# Reading an antibody interface on mycothiol acetyltransferase

## The target and its site

The target was mycothiol acetyltransferase from Actinomycetes, possibly only one domain of it. The enzyme catalyzes the last step in making mycothiol, a protective thiol of these bacteria.

Target sequence: MRAGIVVESSPVLDLGEVTALYRAVGWTAYADDVATLEAALAGSSRVVAARRDGRLVGLARVISDGATICYLQDVLVHPDAQRAGVGRALVLSALEPYAAVRQKVLLTDDEPGQRAFYESLGYRETRDHDAGSLRAFVRFDS

The binder was an antibody Fv, a heavy-chain and a light-chain variable domain, numbered sequentially along each chain.

Starting design: VH: EVQLQESGAELMKPGASVKISCKATGYDIIDYEMEWIKQRPGHSLEWIGEIDALRNKTYYNEKVKGKVTFTADASSNTAYMQLSSLTSEDSAVYYCARGFDFFAYWGQGTTLTVSS VL: DIELTQSPATLSVTPGDSVSLSCRASQSVDEYLHWYQQKSHESPRLLIKYASDLESGIPSRFSGSGSGTDFTLSINSVETEDFGVYFCQQGDEYPLTFGGGTKLDIK

Modelled complex:
């Protein structure tokens, strides 16, 4: 029997398998800069992984002070392992220790389904937030 | 775009060995598993096995134990299947395909004919 | 090994008819049931994954349903390009297995 997908809250990750996952999902800038990817993983407050029959098929990571803000980053699911619920399971596991942290934040692209996915997890786009007009500012340095 | 290009048709004698290649373009074979499927004339499809080139892990259908060997060469982005001790039962079309649970991309098929 | 039994073995129809093809598994495969079309001298083509998820680029006249052991591929208003052989495949357990196929013929 094939093993089901297992989400690991303290995974042991090989950089080879991580770069393969990032490449498979099309995040080649990360896969091509392994030193930065390694630093990003090491600097994350929490990294969770999903495995199927031992193969890394998903990942999510969080940056947080543990008290006031929690930033959700890099929710990935391998294209050949996509089935309902893997992405959701990764996010729920990644956020589990941060239930008391009030400010939950992420950035995502405008790919179809992203809005509905994160809304199903309790997120709102900043313009829709009940507290009135919320603004987000971003800068990408090159 | 993803494409799988297999090697050409083979005419072989019983007892020989053959190696079929599957060259991938549009993705890196280290990032995805490769599957091999057999189809005898007038028969359904039969899963032969798979190779995970990242983990250097193979799984073979018990029916082909000892007959088939999978390898992969990351530098040429090519997967291989070797069949040994050929018999007429090995005459079939052989496909490579990409996927874990389902197979979205297929090679064009390699026809193997084993005749005395 | 999980056996997949397809029925009917052959189905003869006129373009414009609607048809349903059956696949039954010898044990539950949950939703890990996929459908392929194979035309003469061609590789199989994925139509439906996970019982009901239409693959990108496949016409909307194709649909799939079922879970567990009983699965159906439906073609609404068959077109001449749809004639060929249809296979189901389970991805739940090793060895991965295919059904025997249903041939869709012109009447």
């Amino acid at each position: 029997m094939r093993a089901g997908i297992v989400v690991e809250s303290s995974p042991v990750l090989d950089l080879g398998e991580v770069t393969a996952l990032y490449r498979a999902v099309g995040w080649t800038a990360y896969a091509d800069d392994v030193a930065t990817l390694e630093a990003a993983l090491a600097g994350s407050s929490r990294v969770v992984a999903a495995r199927r029959d031992g193969r890394l098929v998903g990942l999510a990571r969080v940056i947080s002070d543990g008290a006031t803000i929690c930033y959700l980053q890099d929710v990935l699911v391998h294209p050949d392992a996509q089935r309902a619920g893997v992405g959701r399971a990764l996010v729920l596991s990644a956020l589990e220790p941060y239930a008391a942290v009030r400010q939950k934040v992420l950035l995502t692209d405008d790919e179809p389904g992203q809005r509905a996915f994160y809304e199903s997890l309790g997120y709102r786009e900043t313009r829709d937030h009940d507290a009135g007009s919320l603004r987000a500012f971003v800068r990408f340095d090159s | 775009e993803v494409q799988l290009q297999e090697s050409g048709a083979e005419l072989m004698k019983p007892g020989a060995s053959v190696k079929i290649s599957c060259k991938a373009t549009g993705y890196d074979i280290i990032d995805y598993e490769m599957e091999w499927i057999k189809q005898r004339p007038g028969h359904s499809l039969e899963w032969i096995g798979e190779i995970d080139a990242l983990r250097n892990k193979t799984y073979y259908n018990e029916k082909v134990k000892g007959k088939v060997t999978f390898t992969a060469d990351a530098s040429s982005n090519t997967a291989y299947m070797q069949l040994s001790s050929l018999t007429s039962e090995d005459s079939a079309v052989y496909y490579c395909a990409r996927g874990f649970d389902f197979f979205a991309y297929w090679g064009q098929g390699t026809t193997l004919t084993v005749s005395s | 090994d999980i056996e997949l039994t397809q029925s009917p073995a052959t189905l003869s129809v006129t373009p414009g008819d609607s048809v349903s093809l059956s696949c039954r598994a010898s044990q539950s495969v949950d939703e890990y049931l996929h459908w392929y079309q194979q035309k003469s001298h061609e590789s199989p083509r994925l139509l439906i994954k996970y019982a009901s998820d239409l693959e990108s680029g496949i016409p909307s006249r194709f649909s799939g349903s079922g879970s567990g052991t009983d699965f159906t591929l439906s073609i609404n208003s068959v077109e001449t390009e749809d004639f060929g052989v249809y296979f189901c495949q389970q991805g739940d357990e090793y060895p991965l297995t295919f059904g025997g196929g249903t041939k869709l013929d012109i009447k």

The antibody faced a site made of the target's first four residues, a helix running from Gly16 to Ala24, strand residues Arg52, Arg55 and Val57, and a loop from His78 to Ala84. Positive charge was plentiful (Arg2, Arg23, Arg52, Arg55, Arg83), with negative charge at Asp53 and Asp80. In the starting model, heavy-chain acids paired with several of those arginines, heavy-chain Phe100 lay against Arg52, Asp80 and Ala81, and the light chain covered Met1, Arg2 and Arg83.

Everything below, structures and outcomes alike, was computed; no assay tested whether any design binds. Each design was built on the best one so far, called the baseline.

## Where both chains meet the target

Scored at its interface with the target, heavy-chain E35D/F102Y with light-chain Y50Q/E93I was likely better than the starting design, and it became the baseline. Heavy-chain Phe102 had only grazed Asp80; Tyr102 hydrogen-bonded to the backbone of Gln82, plausibly because tyrosine adds a hydroxyl. Light-chain Gln50 stayed against Arg83 as Tyr50 had, while Ile93 touched Met1, Arg2 and Ala3 only lightly where Glu93 had packed on Met1. Heavy-chain residue 35 made no steady contact either way. Heavy-chain Asp101 lost its salt bridges to Arg2 and Arg52, while Glu33 and Glu50 gained ones to Arg52. The four edits came together, so none can be credited alone.

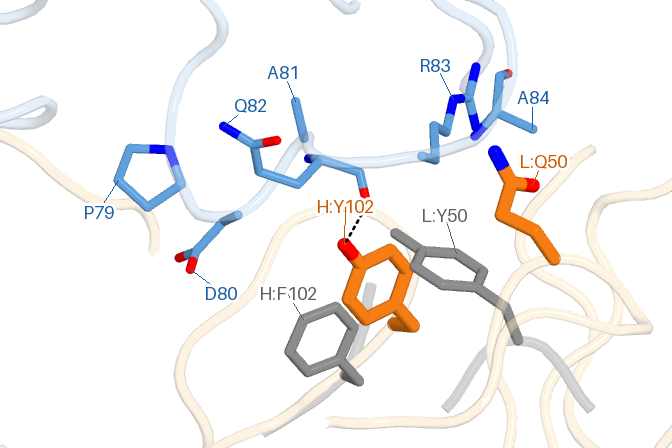
Close-up of light-chain Y50Q and heavy-chain F102Y near target residues Gln82, Arg83 and Ala84, with the old side chains gray, the new ones orange and the target blue. Each close-up shows one of several predicted models, with close polar atoms joined by dashes; the discussion ignores those that don't recur across predictions.

My guess is that heavy-chain I30V/L54G/R55K with light-chain G91P weakened binding, and by a large margin in the predictions; the baseline stayed. In it, heavy-chain Leu54 packed on Glu17, Ala20 and Arg55, and heavy-chain Arg55 hydrogen-bonded to the backbone of Asp53. Ile30 used its own backbone to bond to Arg55, and light-chain Gly91 brushed Ala3. The model settled on no reliable arrangement for the new design, so its contacts cannot be read. Glycine gave up all of leucine's greasy surface, which may have contributed, but the edits were not separated.

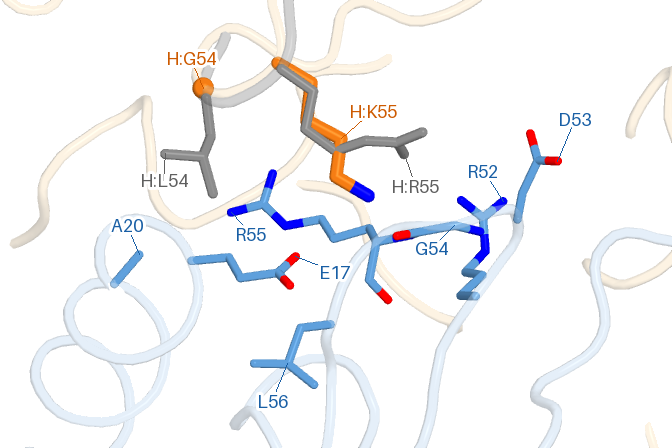
Close-up of heavy-chain R55K and L54G, laid onto the earlier design's pose, near target residues Glu17, Ala20, Asp53, Gly54 and Arg55.

It was the heavy-chain E33Q/L54F/F100Y/Y102H variant whose binding was assessed next, and that binding was predicted to be far weaker than the baseline's, which was kept. Heavy-chain Glu33 had formed a salt bridge with Arg52, Phe100 had packed across a patch from Arg52 to Ala81, Leu54 had covered Glu17 and Ala20, and Tyr102 had reached the backbone of Gln82. Glutamine is neutral, so the charge pairing with Arg52 would be lost, one possible reason among four edits. No dependable pose emerged to show more.

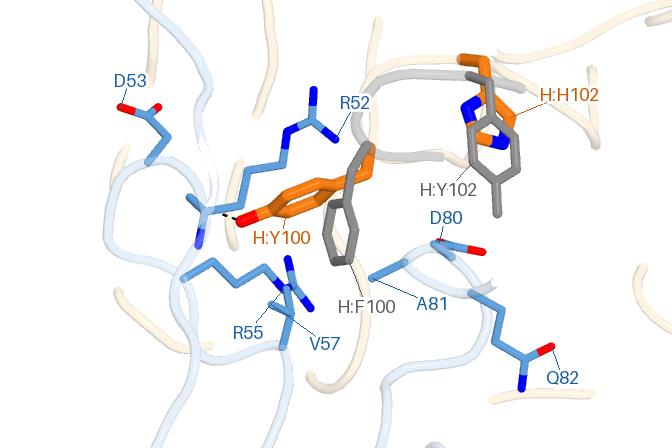
Close-up of heavy-chain F100Y and Y102H near target residues Arg52, Arg55, Asp80, Ala81 and Gln82.

Scored against the target, heavy-chain D52N/F100A with light-chain K49R/G91R was likely much worse than the baseline, which did not change. Heavy-chain Asp52 had paired with Arg55, and Phe100 had spread over Arg52, Arg55, Val57, His78, Asp80 and Ala81. Light-chain Lys49 and Gly91 had made only slight contact, with Gln82 and Ala3. Alanine is far smaller than phenylalanine and would leave much of that patch uncovered, which may have mattered. The prediction was too uncertain to show new contacts, and the loss cannot be pinned on one edit.

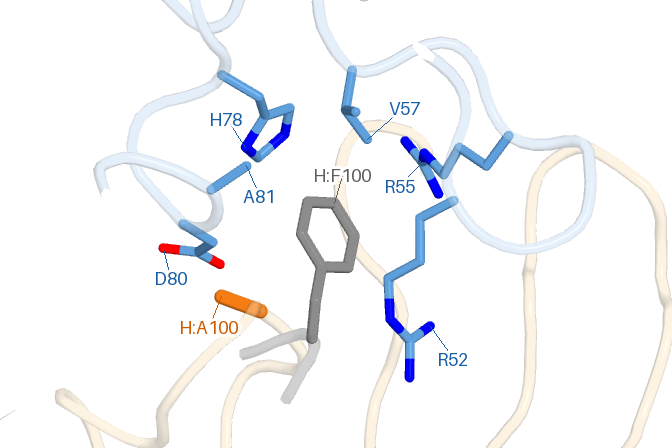
Close-up of heavy-chain F100A, laid onto the earlier design's pose, near target residues Arg52, Arg55, Val57, His78, Asp80 and Ala81.

My guess is that heavy-chain Y32D with light-chain Y32W/D53F/Y94W weakened binding, again heavily in the predictions, so the baseline held. Heavy-chain Tyr32 had packed on Ala24, His78, Pro79 and Asp80 and hydrogen-bonded to the backbone of Ala24. Light-chain Tyr94 had packed on Met1, Arg2 and Ala3 and bonded to Arg52; light-chain Tyr32 barely met Arg2, and Asp53 met nothing steadily. An aspartate at heavy-chain 32 would bring negative charge toward Asp80, a plausible penalty. The new interface could not be modelled with confidence, and the edits remain entangled.

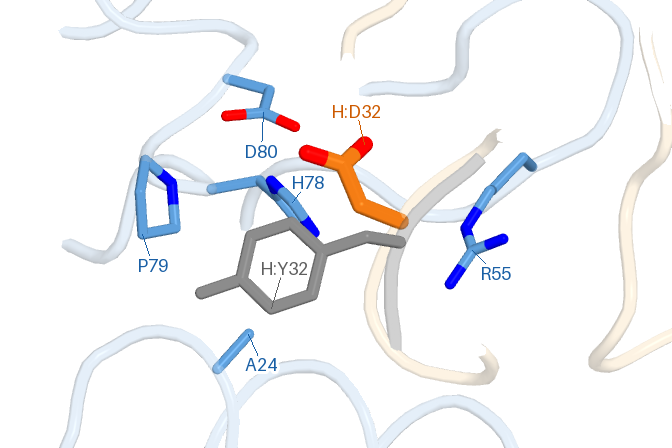
Close-up of heavy-chain Y32D, laid onto the earlier design's pose, near target residues Ala24, His78, Pro79 and Asp80.

## The first heavy-chain loop, CDR-H1

It was the heavy-chain E33Y variant whose binding was assessed here, alone this time, and that binding was predicted to be far weaker than the baseline's. The baseline was retained. Glu33 had formed a salt bridge with Arg52 and packed on Arg55. Tyrosine carries no charge to match those arginines, which probably counted against it, though the new pose was too unsure to confirm how it sat.

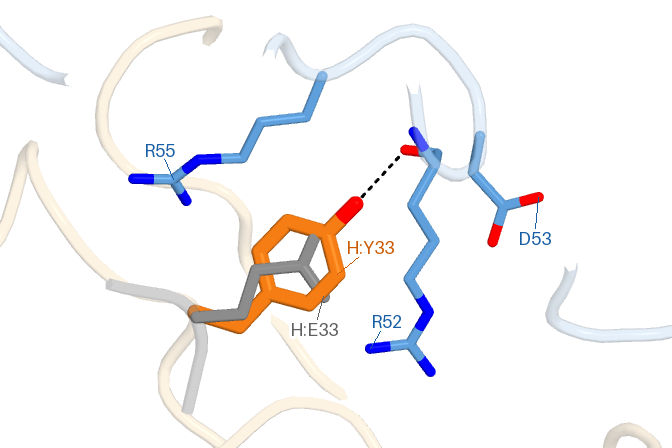
Close-up of heavy-chain E33Y near target residues Arg52, Asp53 and Arg55.

Scored at the interface, heavy-chain D28T was likely better than the baseline, and it was carried forward. Asp28 had touched Arg23 only lightly in the baseline model, and Thr28 did the same. The contacts therefore do not explain the gain.

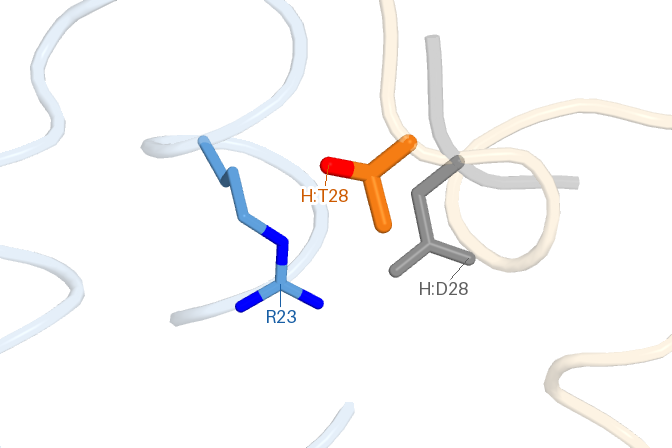
Close-up of heavy-chain D28T near target residue Arg23.

My guess is that heavy-chain E33Y, now tried on the baseline carrying Thr28, weakened binding; the predicted loss was plain, and the baseline stood. Glu33 had only lightly touched Arg2 and Arg55 in this model, while Tyr33 packed on Arg55. Elsewhere, heavy-chain Phe100 lost its packing on Arg55 and Tyr102 its bond to the backbone of Gln82. As before, losing a negative charge among arginines is a likely cause.

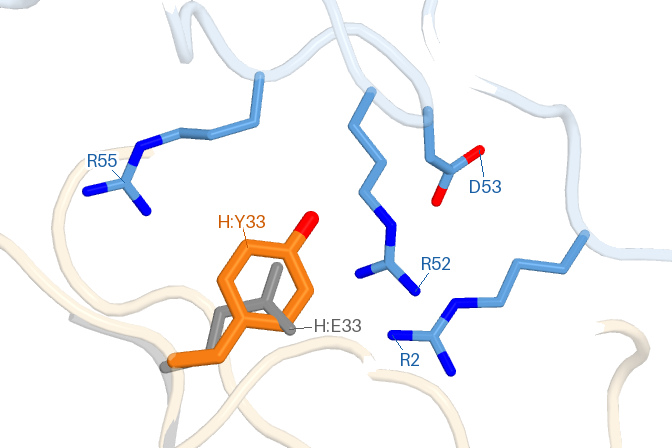
Close-up of heavy-chain E33Y near target residues Arg2, Arg52, Asp53 and Arg55.

It was the heavy-chain Y32S variant whose binding was assessed next, and that binding was predicted to be far stronger than the baseline's, so it became the new baseline. Tyr32 had packed on Ala24, His78, Pro79 and Asp80; Ser32 gave that up for a hydrogen bond to Asp80. Around it, heavy-chain Asp31 now packed on Ala24, while heavy-chain Asp101 and light-chain Tyr32 both packed on Ala3. The smaller side chain may have let its neighbors fit more closely.

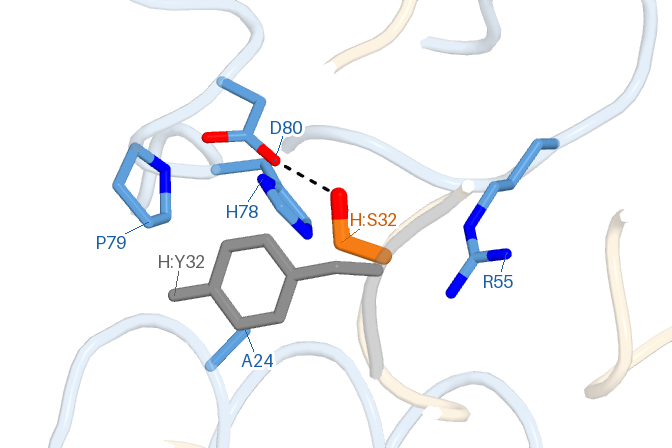
Close-up of heavy-chain Y32S near target residues Ala24, His78, Pro79 and Asp80.

## From CDR-H2 across to the light chain

Scored against the target, heavy-chain R55S was likely much worse than the baseline, which remained in place. The binder's Arg55 had hydrogen-bonded to the backbone of Asp53 and Gly54 and packed on Gly54 and the target's own Arg55. Ser55 made no steady contact, probably because it is too short. New bonds from heavy-chain Ser32, Glu50 and Lys57 did not make up for this in the prediction, and heavy-chain Leu54 lost its packing on Ala20.

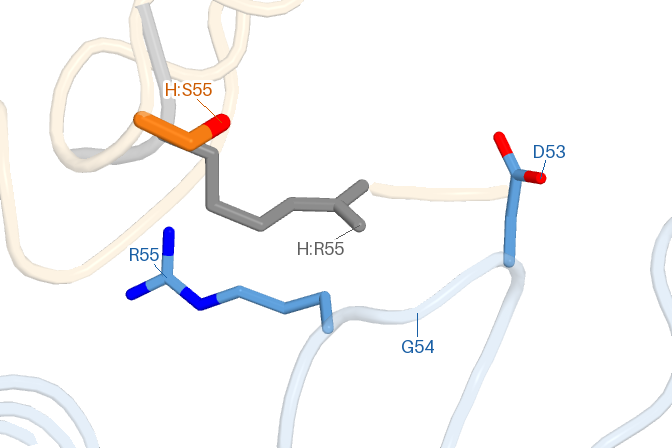
Close-up of heavy-chain R55S near target residues Asp53, Gly54 and Arg55.

My guess is that light-chain Y32W weakened binding, a plain loss in the predictions that left the baseline as it was. Tyr32 had packed on Ala3, whereas Trp32 packed on Arg83. Light-chain Asp92 lost its bonds to Arg2 and the backbone of Ala3, and heavy-chain Asp101 lost its packing on Ala3. Light-chain Gln50 gained a bond to the backbone of Ala84. Tryptophan's greater bulk may have disturbed the fit around the target's first residues.

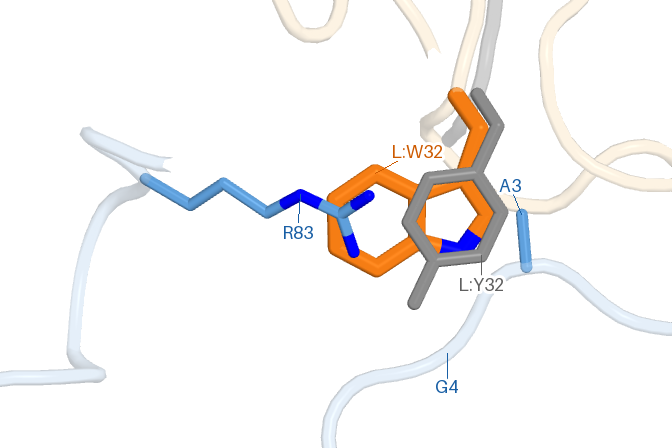
Close-up of light-chain Y32W near target residues Ala3, Gly4 and Arg83.

## CDR-H1 and CDR-L3 side by side

It was the heavy-chain S32D variant whose binding was assessed here, and that binding was predicted to be far weaker than the baseline's, which was kept. Ser32 had hydrogen-bonded to Asp80. Aspartate would set a second negative charge near that residue, a likely source of repulsion, although the model gave no trustworthy view of the new contacts.

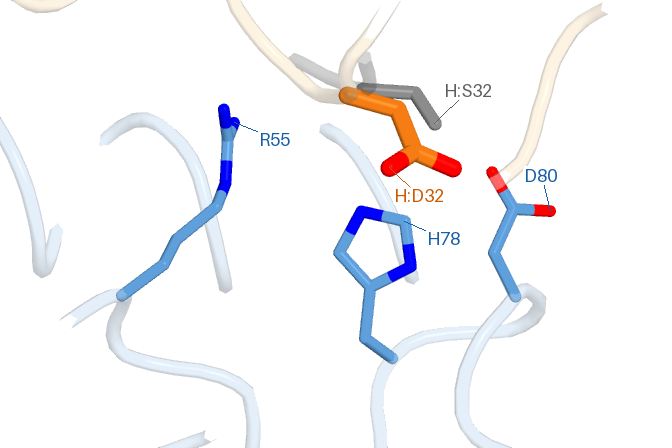
Close-up of heavy-chain S32D, laid onto the earlier design's pose, near target residues Arg55, His78 and Asp80.

Scored at the interface, light-chain D92I was likely much worse than the baseline, which went unchanged. Asp92 had packed on Met1 and Ala3, its side chain bonding to the backbone of Ala3 and its own backbone pairing with that of Arg2. Isoleucine's side chain cannot hydrogen-bond, so the link to Ala3 would be lost, a probable part of the cost. The replacement's actual position stayed unresolved.

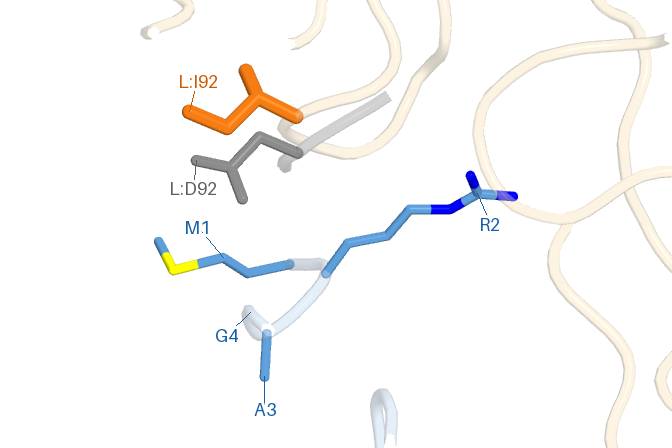
Close-up of light-chain D92I near target residues Met1, Arg2, Ala3 and Gly4.

My guess is that heavy-chain D31Y weakened binding, with a large predicted loss, and the baseline was not replaced. Asp31 had formed a salt bridge with Arg23 and packed on Ala20, Arg23 and Ala24. Tyr31 kept the packing and the backbone bonds to Arg55 and His78, but offered Arg23 only a hydrogen bond. Losing the opposite charge is the likeliest reason. Heavy-chain Asp101 and light-chain Tyr32 also lost their packing on Ala3.

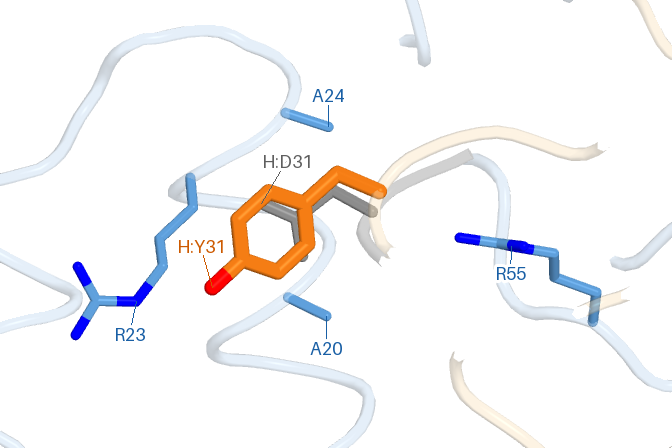
Close-up of heavy-chain D31Y near target residues Ala20, Arg23, Ala24 and Arg55.

It was the heavy-chain S32N variant whose binding was assessed next, and that binding was predicted to be far weaker than the baseline's, so Ser32 stayed. Asparagine is neutral and can hydrogen-bond, so charge cannot explain this result. It is larger than serine, which may matter here, but no reliable pose showed what became of the bond to Asp80.

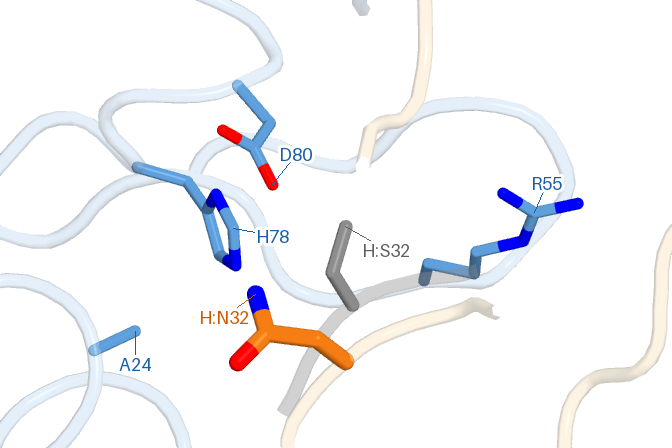
Close-up of heavy-chain S32N near target residues Ala24, His78 and Asp80.

The best design overall therefore carried heavy-chain D28T/Y32S/E35D/F102Y and light-chain Y50Q/E93I, and it was predicted to bind far better than the starting design.

Final design: VH: EVQLQESGAELMKPGASVKISCKATGYTIIDSEMDWIKQRPGHSLEWIGEIDALRNKTYYNEKVKGKVTFTADASSNTAYMQLSSLTSEDSAVYYCARGFDYFAYWGQGTTLTVSS VL: DIELTQSPATLSVTPGDSVSLSCRASQSVDEYLHWYQQKSHESPRLLIKQASDLESGIPSRFSGSGSGTDFTLSINSVETEDFGVYFCQQGDIYPLTFGGGTKLDIK

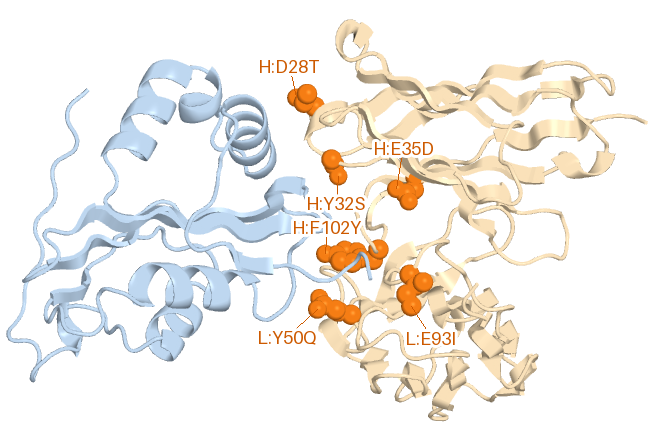
The whole final complex, with the target pale blue, the binder pale orange and the side chains that differ from the start shown as orange spheres.

## What this target wants from a binder

The predictions favored negative charge facing the target's arginines. Heavy-chain Asp31 suited Arg23, and heavy-chain Glu33 suited Arg2 and Arg52; tyrosine lost at both positions when tried alone. Heavy-chain Asp52, paired with Arg55, looked useful too, but it was changed only alongside other residues.

Near Asp80, they favored a small, uncharged side chain at heavy-chain 32. Serine did far better than tyrosine, aspartate or asparagine, so polarity alone was not enough. At heavy-chain 28, threonine was preferred to aspartate for reasons the contacts left open.

Heavy-chain 55 needed a long side chain able to hydrogen-bond to the backbone of Asp53 and Gly54; serine was too short, and lysine was tried only within a losing group. On the light chain, Tyr32 and Asp92 were favored around the target's first residues, over tryptophan and isoleucine respectively.

Some lessons stay tentative. Heavy-chain Phe100 covered a broad patch and Leu54 a greasy one, but their replacements came only in groups that lost. Heavy-chain Tyr102 and light-chain Gln50 arrived in a group that gained, so their separate worth is unknown. The predictions advise against neutralizing the acids that face arginines, adding negative charge beside Asp80, or enlarging heavy-chain Ser32.